# Reading an antibody interface on a plasmid stabilization protein

The surface covered by this antibody Fv combines strands, neighbouring loops and the edge of a helix, with arginines set among aromatic and methionine side chains. It belongs to a plasmid stabilization system protein from Actinomycetes.

Target: MNYRIIWDDPAINAAARFLKDDPEGLQQVFAAVDLLAVDPRPIGTAEYGSPDLRRMHVGFYRVMYEITESTVTIMVMHLGRTG

Starting Fv: VH: EVQLVQSGAEVKKPGASVKVSCKASGYTFTDDDIYWVRQAPGQGLEWIGEINPQLSKSNFNEKFKSRATLTVDTSTSTAYLELSSLRSEDTAVYYCARDDYDTYWGQGTLVTVSS VL: DIQMTQSPSSLSASVGDRVTITCKASQNIYNMVAWFQQKPGKAPKGLIYSASNLQSGVPSRFSGSGSGTDFTLTISSLQPEDFATYYCQQYDDTPYTFGQGTKVEIK

Structure prediction before any mutation:
């Protein structure tokens, strides 16, 4: 089962910002997000208020994403970084 | 540079509601979650919940889910905790904090619920 | 809920002593532990995240170790400003939970 990964504009803009000063960290984020296509609820992620809205930690980054089972889609909605 | 400045102390009667504010500065407000923790007098720390300011989505400790509301106003970079149906055991210092592991904390807001 | 059992609840130590505080999780939380310092009347201050990573501006005498269920905060040479209460926190699964605290007092 392969989910389609979609990046919402705010997440794209944040990724572009962070890529400028931490390209290796962002490559880890992209790799982790790509794996959600085959495993949308991996170990190290948690529900964020509902079963389908989740938070994933990748190094210093937080990825907020939503699973839509009816369309087999994952929307990356927010990307944050600490520090 | 990063600062979280909270509203002043509150005294409430049982059954009332309280709304605590947390004004953030020194960073892009929508980049990081705000979470809320309380500490009853002489007690440890208890996590209430968190909000993502960009999405206005909240995640709660189930203990508080029926009585707590988290909101944000991105135009003023301010987060709010509202707690309803107050009881004497809700007497505590309430803290806001940025991020759950590289955290900056507000100064705390004492809420006293008198019997 | 994941329980964090912190020990000891208090200790007395002298300036220069090595201090060790432990925290045990009720289930595997990998490295998803933070440590905080709190002085009376003040908000907590972050020290350690991901079990062993120092937060910015934290003196190198603080260190963290452990994985799985058993975690340790160490202060290699206690300084006067280190007398405070210390908390561990897990952030593997919600609700995030704290240990009960360890009060470090002057001997």
């Amino acid at each position: 089962m392969n989910y389609r990964i979609i990046w919402d504009d705010p997440a794209i803009n944040a990724a572009a910002r962070f890529l400028k000063d931490d390209p290796e960290g962002l490559q880890q984020v992209f790799a982790a997000v790509d794996l959600l296509a085959v495993d949308p609820r991996p170990i190290g992620t948690a529900e964020y208020g509902s079963p389908d809205l989740r938070r994933m930690h990748v190094g210093f980054y937080r990825v907020m994403y939503e699973i839509t089972e009816s369309t087999v889609t994952i929307m990356v909605m927010h990307l944050g970084r600490t520090g | 540079e990063v600062q979280l400045v909270q509203s002043g102390a509150e005294v409430k009667k049982p059954g009332a509601s309280v709304k605590v504010s947390c004004k953030a500065s020194g960073y892009t407000f929508t980049d990081d979650d705000i979470y809320w923790v309380r500490q009853a007098p002489g007690q440890g720390l208890e996590w209430i919940g968190e909000i993502n300011p960009q999405l206005s989505k909240s995640n709660f400790n189930e203990k508080f889910k029926s009585r707590a509301t988290l909101t944000v106003d991105t135009s003023t970079s301010t987060a709010y905790l509202e707690l309803s149906s107050l009881r004497s055991e809700d007497t505590a210092v309430y803290y806001c904090a940025r991020d759950d592991y590289d955290t900056y904390w507000g100064q705390g807001t004492l809420v006293t619920v008198s019997s | 809920d994941i329980q964090m059992t912190q020990s000891p609840s208090s200790l007395s130590a002298s300036v220069g002593d090595r201090v060790t505080i432990t925290c045990k999780a009720s289930q595997n939380i990998y490295n998803m532990v933070a440590w905080f310092q709190q002085k009376p009347g003040k908000a907590p201050k972050g020290l350690i995240y991901s079990a062993s990573n120092l937060q910015s501006g934290v003196p190198s005498r603080f260190s963290g170790s452990g994985s799985g269920t058993d975690f340790t905060l160490t202060i290699s040479s206690l300084q006067p400003e280190d007398f405070a209460t210390y908390y561990c926190q897990q952030y593997d699964d919600t609700p995030y939970t704290f240990g009960q605290g360890t009060k470090v007092e002057i001997k």

All structures and binding effects described here come from computation, not observation. Binder residues carry VH or VL, and unlabelled residues are the target's. Numbering runs sequentially along each chain. Each mutant is built on and compared with the template, the best design so far.

## The VH loops and the central strands

What happens with VH T30→N and VH N59→Y?

Prediction: The pair is predicted to be strongly deleterious. VH T30 in CDR-H1 only grazes H78, while VH N59 in CDR-H2 rests against Y48 and G49 and hydrogen-bonds to the G49 backbone. The mutant has no reliable placement, so its contacts are unknown, but tyrosine may be too bulky for that loop.

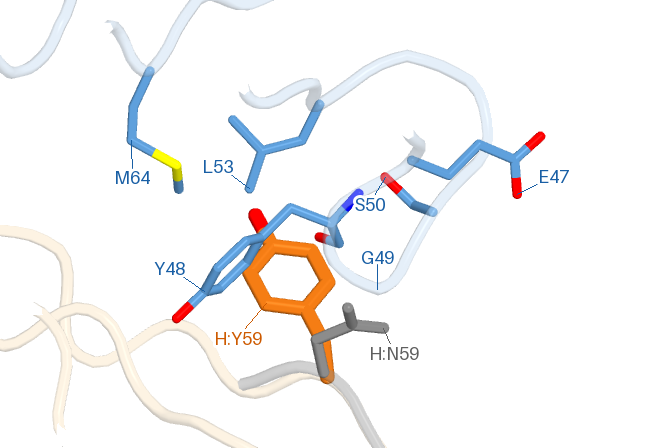
VH N59→Y is overlaid on the template's pose near Y48 and G49, with the old side chain gray, the new one orange and target residues blue. Throughout, dashed lines are the polar contacts of just the one model drawn; the text goes by what most predictions agree on, which may be fewer bonds.

How does VH L55→D with VH Y101→K fare?

Prediction: A strongly deleterious effect is expected. VH L55 in CDR-H2 lies against M64 and M77, and VH Y101 in CDR-H3 against H57 and T82. No dependable pose emerges. Burying aspartate beside methionines is plausibly costly, and lysine may be unwelcome on an arginine-rich face.

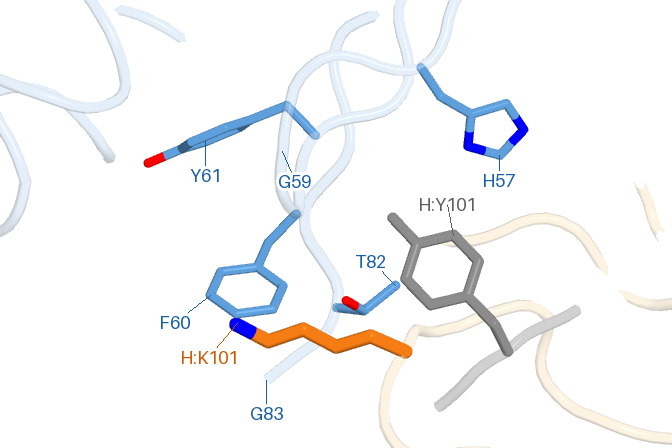
VH Y101→K is overlaid on the template's pose near H57, F60 and T82.

What about VH S58→T with VH Y101→I?

Prediction: This mutant is predicted to be beneficial and becomes the template. VH 58 in CDR-H2 brushes Y48 and G49 with either side chain. VH I101 trades the tyrosine's contacts with H57 and T82 for F60. A branched hydrocarbon suits a phenyl ring, though neither substitution is tested alone.

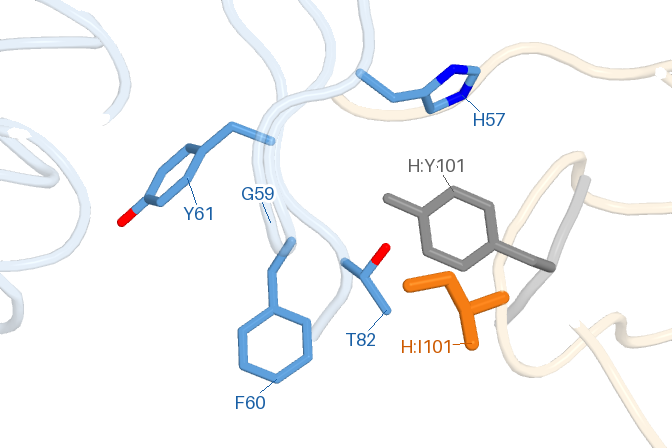
VH Y101→I is shown with H57, F60 and T82.

What follows from VH K57→T and VH N59→Y?

Prediction: The modelled effect is strongly deleterious. The long chain of VH K57 in CDR-H2 lies along Y48 and L53, a span threonine probably cannot cover, and VH N59 again loses its hydrogen-bonding amide. The new pose is uncertain. Both mutants with VH Y59 fare badly, making it a shared suspect.

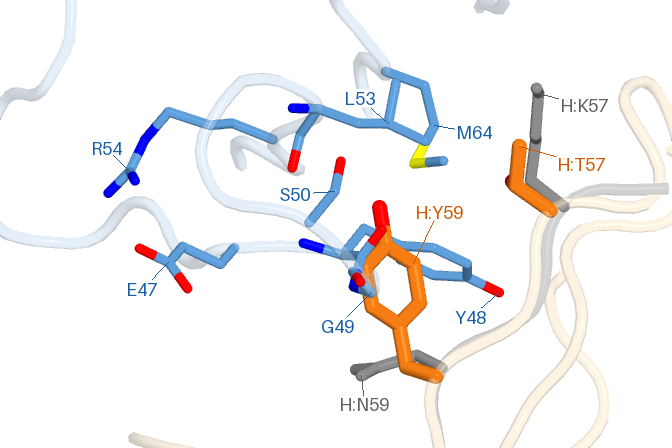
VH N59→Y and VH K57→T are overlaid on the template's pose near Y48, G49 and L53.

What is the effect of VH D33→E with VH D100→S?

Prediction: Together they are predicted to be deleterious. In CDR-H1, VH E33 keeps the aspartate's salt bridge to R55 and its contact with Y48, but loses the hydrogen bond to Y48, perhaps through excess length. In CDR-H3, VH D100 skims R62 and T82, whereas serine makes no lasting contact.

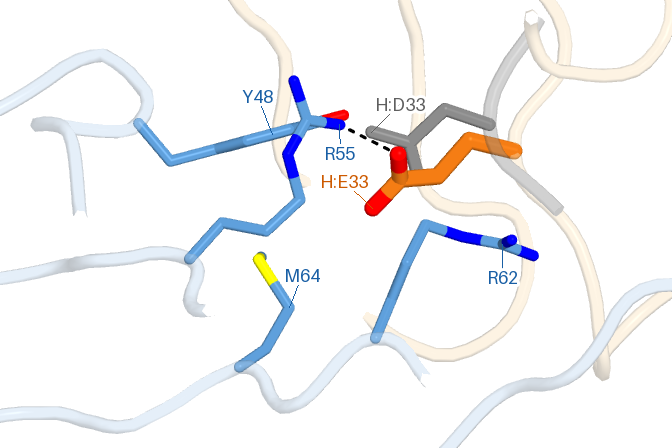
VH D33→E is shown with Y48, R55 and R62.

How do VH N52→K and VH D99→N compare with the template?

Prediction: They are computed to be strongly deleterious. VH N52 in CDR-H2 sits against Y48 and shares a backbone hydrogen bond with it, while VH D99 in CDR-H3 pairs with R55. The mutant cannot be placed reliably. Adding a positive charge and removing a negative one probably weakens attraction to the arginines.

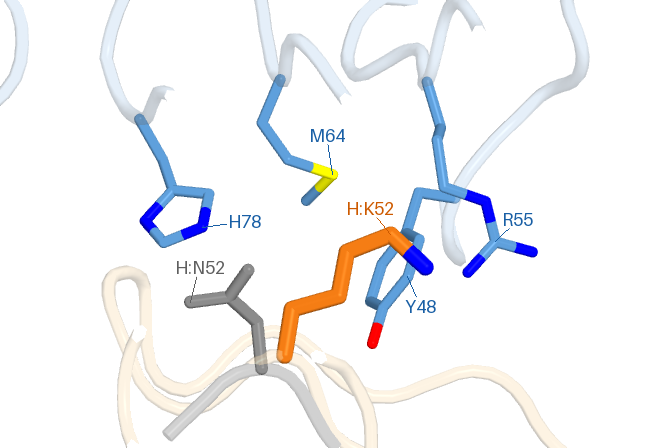
VH N52→K is overlaid on the template's pose near Y48, R55 and H78.

And VH N52→S with VH L55→V?

Prediction: A strongly deleterious result is predicted, without a trustworthy pose. Both substitutions shorten CDR-H2 side chains, one beside Y48 and the other against M64, M77 and H78. Valine preserves hydrophobic character, so reach may matter as well.

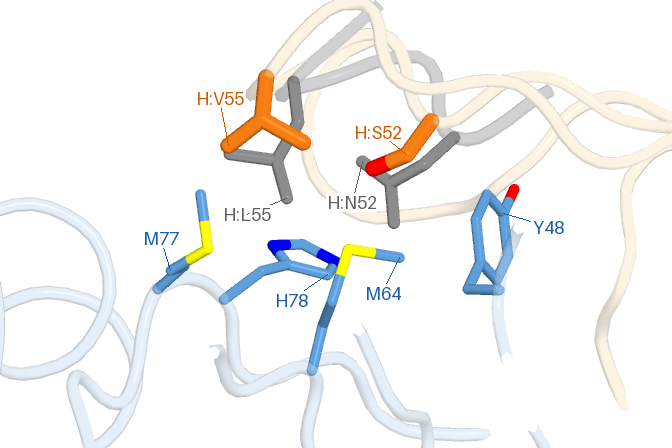
VH N52→S and VH L55→V are shown with Y48, M64, M77 and H78.

## The arginines and their surroundings

What do VH T30→S and VL Y96→E do?

Prediction: This combination is predicted to be strongly deleterious. VH T30 is marginal at H78, and VL Y96 in CDR-L3 hydrogen-bonds to R55. Glutamate could in principle pair with arginine, yet no convincing pose results. The aromatic ring may help to position the interface.

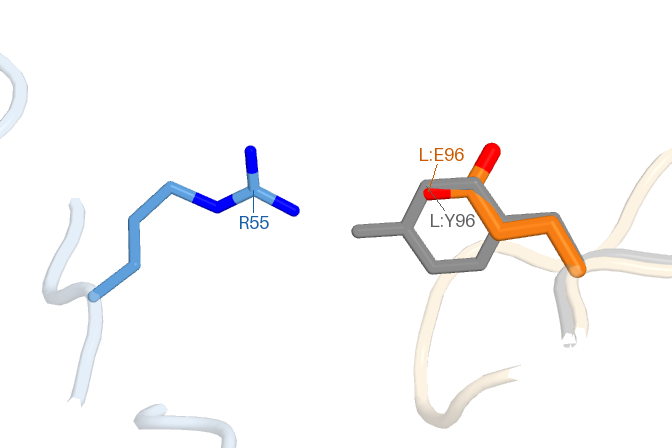
VL Y96→E is overlaid on the template's pose beside R55.

What comes of VH D31→E and VH E50→S?

Prediction: The expected effect is deleterious. VH E31 in CDR-H1 retains the salt bridge to R17, reaches F18 and moves a backbone hydrogen bond from R62 to H78. In CDR-H2, VH S50 hydrogen-bonds to Y48 but gives up the glutamate's packing there and its salt bridge to R55. That lost charge pair is a plausible cost.

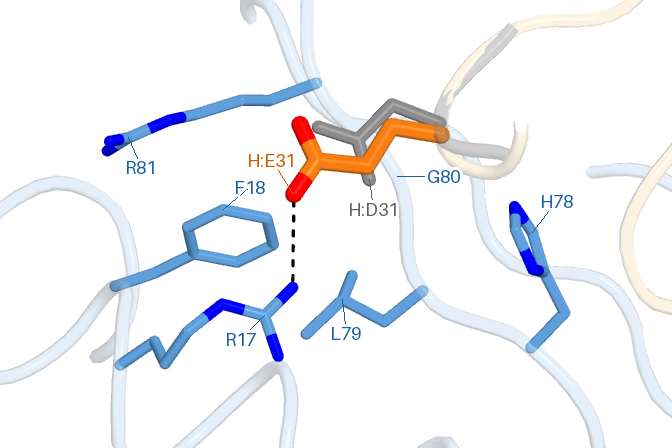
VH D31→E is shown with R17, F18 and H78.

How does VH D32→E with VL Y96→V turn out?

Prediction: The mutant is predicted to be deleterious. VH E32 in CDR-H1 keeps the salt bridge to R62, packs less against it and adds hydrogen bonds to T82. VL V96 loses the bond to R55 and has no stable contact. As with glutamate here, removing the tyrosine may be the larger cost.

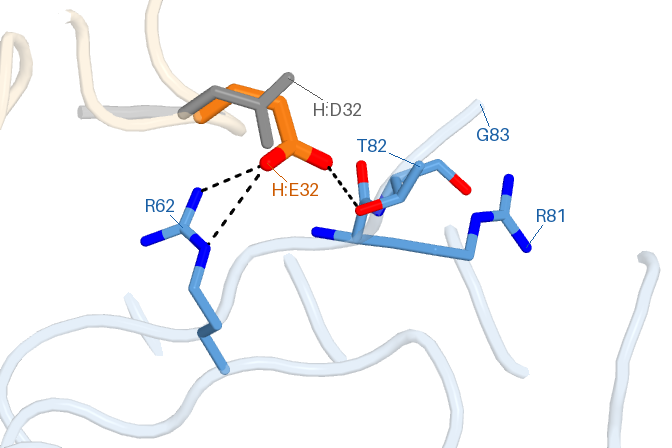
VH D32→E is shown with R62 and T82.

## The target's C-terminus and the VL edge

What results from VH D100→S with VL Y49→S?

Prediction: The pair is predicted to be strongly beneficial and is carried into the template. VH S100 replaces glancing contacts at R62 and T82 with a backbone-to-backbone hydrogen bond to G83. Framework residue VL Y49 has no steady contact in the preceding template, whereas serine nestles against G83.

Elsewhere, VH D33 and VH E50 switch their salt bridges from R55 to R62, VH D32 loses its bridge to R62, and VH D31 gains a backbone hydrogen bond to H78. The smaller side chains may make room for the target's tail. VH S100 makes no such bond when paired with VH E33, so its effect appears to depend on context.

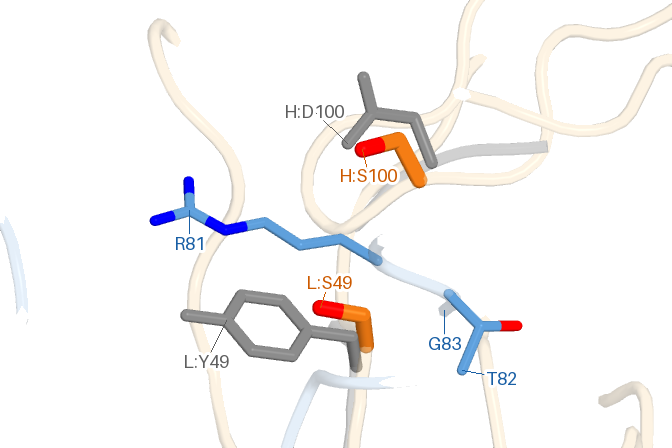
VH D100→S and VL Y49→S are shown near R81, T82 and G83, with the old binder overlaid on the new pose.

What about VL Y30→L and VL D92→A?

Prediction: These are modelled as deleterious. VL L30 in CDR-L1 meets I43 more closely than tyrosine does, but VL A92 in CDR-L3 loses a backbone hydrogen bond to R55 and only skims T45 and A46. The pose shifts, returning VH D33 and VH E50 to R55. Better peripheral packing apparently fails to offset this rearrangement.

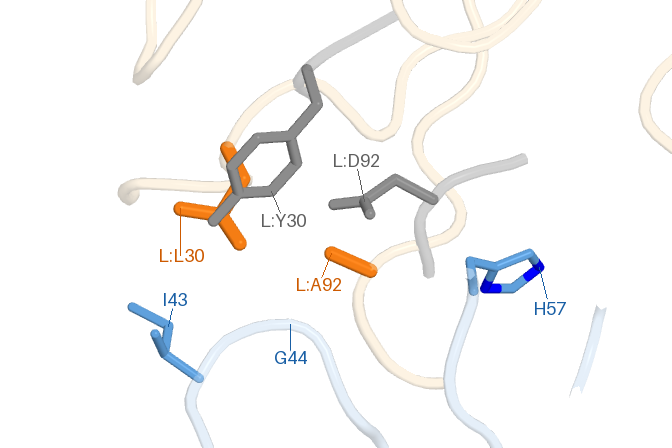
VL D92→A and VL Y30→L are shown with I43, G44 and H57.

How do VH D33→L and VH D99→H fare?

Prediction: They are predicted to be strongly deleterious. VH L33 lies against R62 and M64 instead of bonding to Y48, and VH H99 keeps hydrogen bonds to T82 and G83. Both lose salt bridges to R62, as does VH E50, probably leaving that arginine's charge poorly compensated.

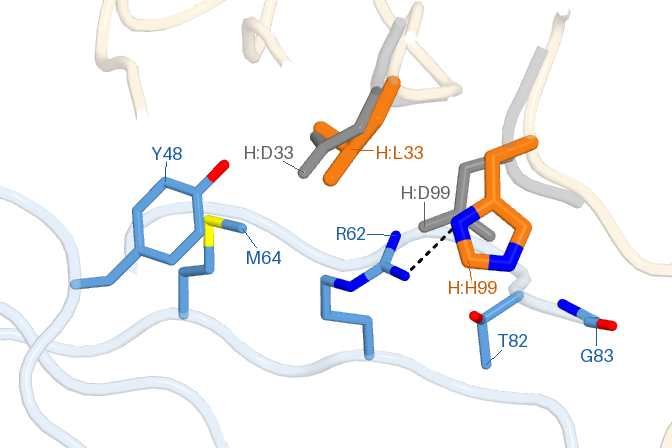
VH D99→H and VH D33→L are shown with Y48, R62, M64, T82 and G83.

What is the effect of VH I51→V with VL S50→D?

Prediction: The computed outcome is strongly deleterious. VH 51 in CDR-H2 remains marginal at Y48. In CDR-L2, VL S50 sits against F60, while aspartate merely brushes G59 and F60, perhaps because a carboxylate suits the ring poorly. VH E50 also loses its bridge to R62.

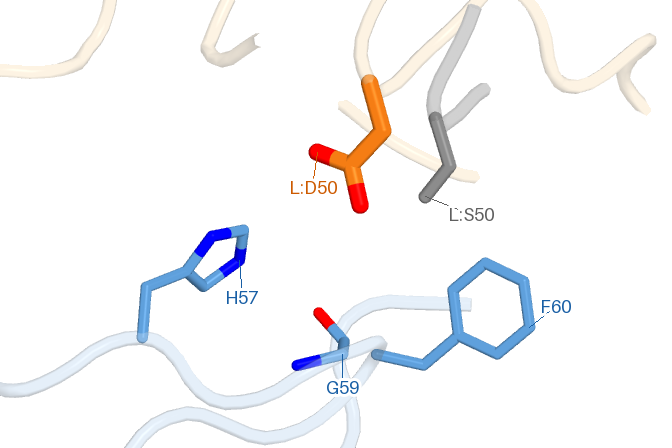
VL S50→D is shown with H57, G59 and F60.

What happens with VH I101→M and VL Y91→Q?

Prediction: Strongly deleterious is the predicted verdict. VH M101 keeps F60 and exchanges R81 for T82. In CDR-L3, VL Y91 supports T82 and G83, whereas glutamine makes no persistent contact. VH D33 and VH E50 revert from R62 to R55, suggesting that support for the tail helps hold the central arrangement.

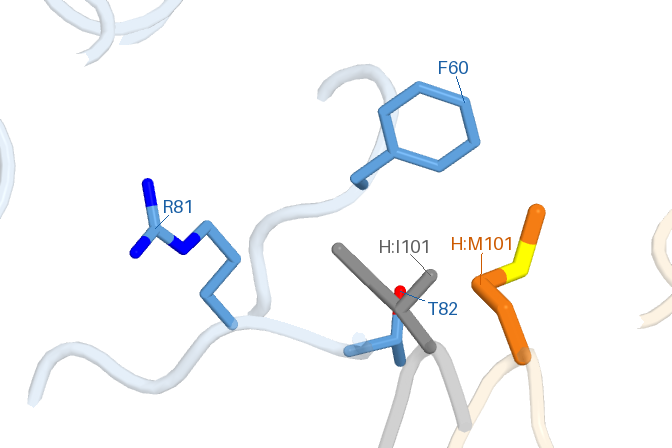
VH I101→M is shown with F60, R81 and T82.

And VL Q89→N with VL Y91→H?

Prediction: This CDR-L3 pair is predicted to be deleterious. VL N89 loses a faint contact with G83. VL H91 hydrogen-bonds to T82 but forfeits the tyrosine's packing on the tail, and VH E50 loses its bridge to R62. Both replacements of VL Y91 hint that its broad ring is useful.

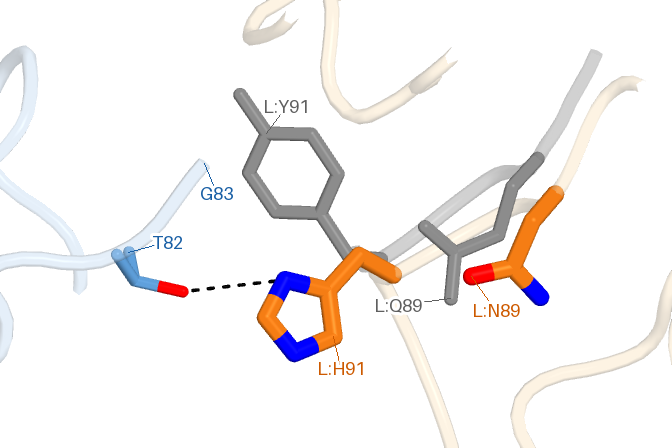
VL Y91→H and VL Q89→N are shown with T82 and G83.

## The interface as a whole

The best design carries VH S58→T, VH D100→S, VH Y101→I and VL Y49→S. Together they are predicted to be strongly beneficial relative to the start, with a confidently modelled interface.

Final Fv: VH: EVQLVQSGAEVKKPGASVKVSCKASGYTFTDDDIYWVRQAPGQGLEWIGEINPQLSKTNFNEKFKSRATLTVDTSTSTAYLELSSLRSEDTAVYYCARDSIDTYWGQGTLVTVSS VL: DIQMTQSPSSLSASVGDRVTITCKASQNIYNMVAWFQQKPGKAPKGLISSASNLQSGVPSRFSGSGSGTDFTLTISSLQPEDFATYYCQQYDDTPYTFGQGTKVEIK

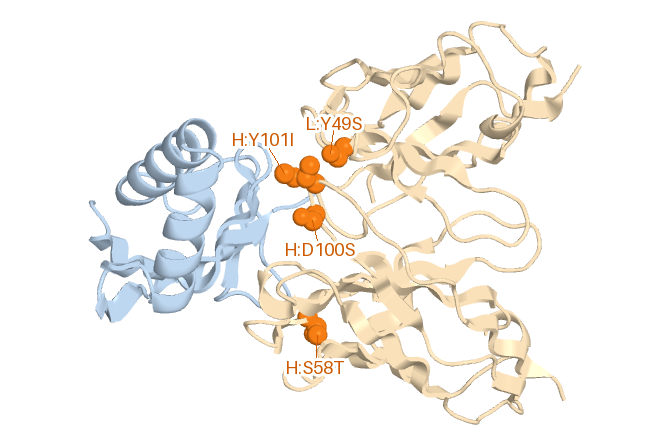
The final complex shows the target in pale blue, the binder in pale orange and the side chains that differ from the start as orange spheres.

The predictions favor acidic partners for the arginines: VH D33, VH E50 and VH D99 around R62, joined by a hydrogen bond from VL Y96, with VH D31 at R17 and VL D93 at R55. They favor VH N52, VH K57 and VH N59 fitted around Y48, and hydrophobic VH L55 on the methionines and VH I101 on F60. The tail is best accommodated by small residues at VH 100 and VL 49 and the ring of VL Y91.

Because substitutions come in pairs, individual effects remain inferences. With that limit, the predictions argue against removing central acids, shortening the CDR-H2 contact residues, adding bulk at VH 59, placing charge beside the methionines or F60, and replacing the CDR-L3 tyrosines.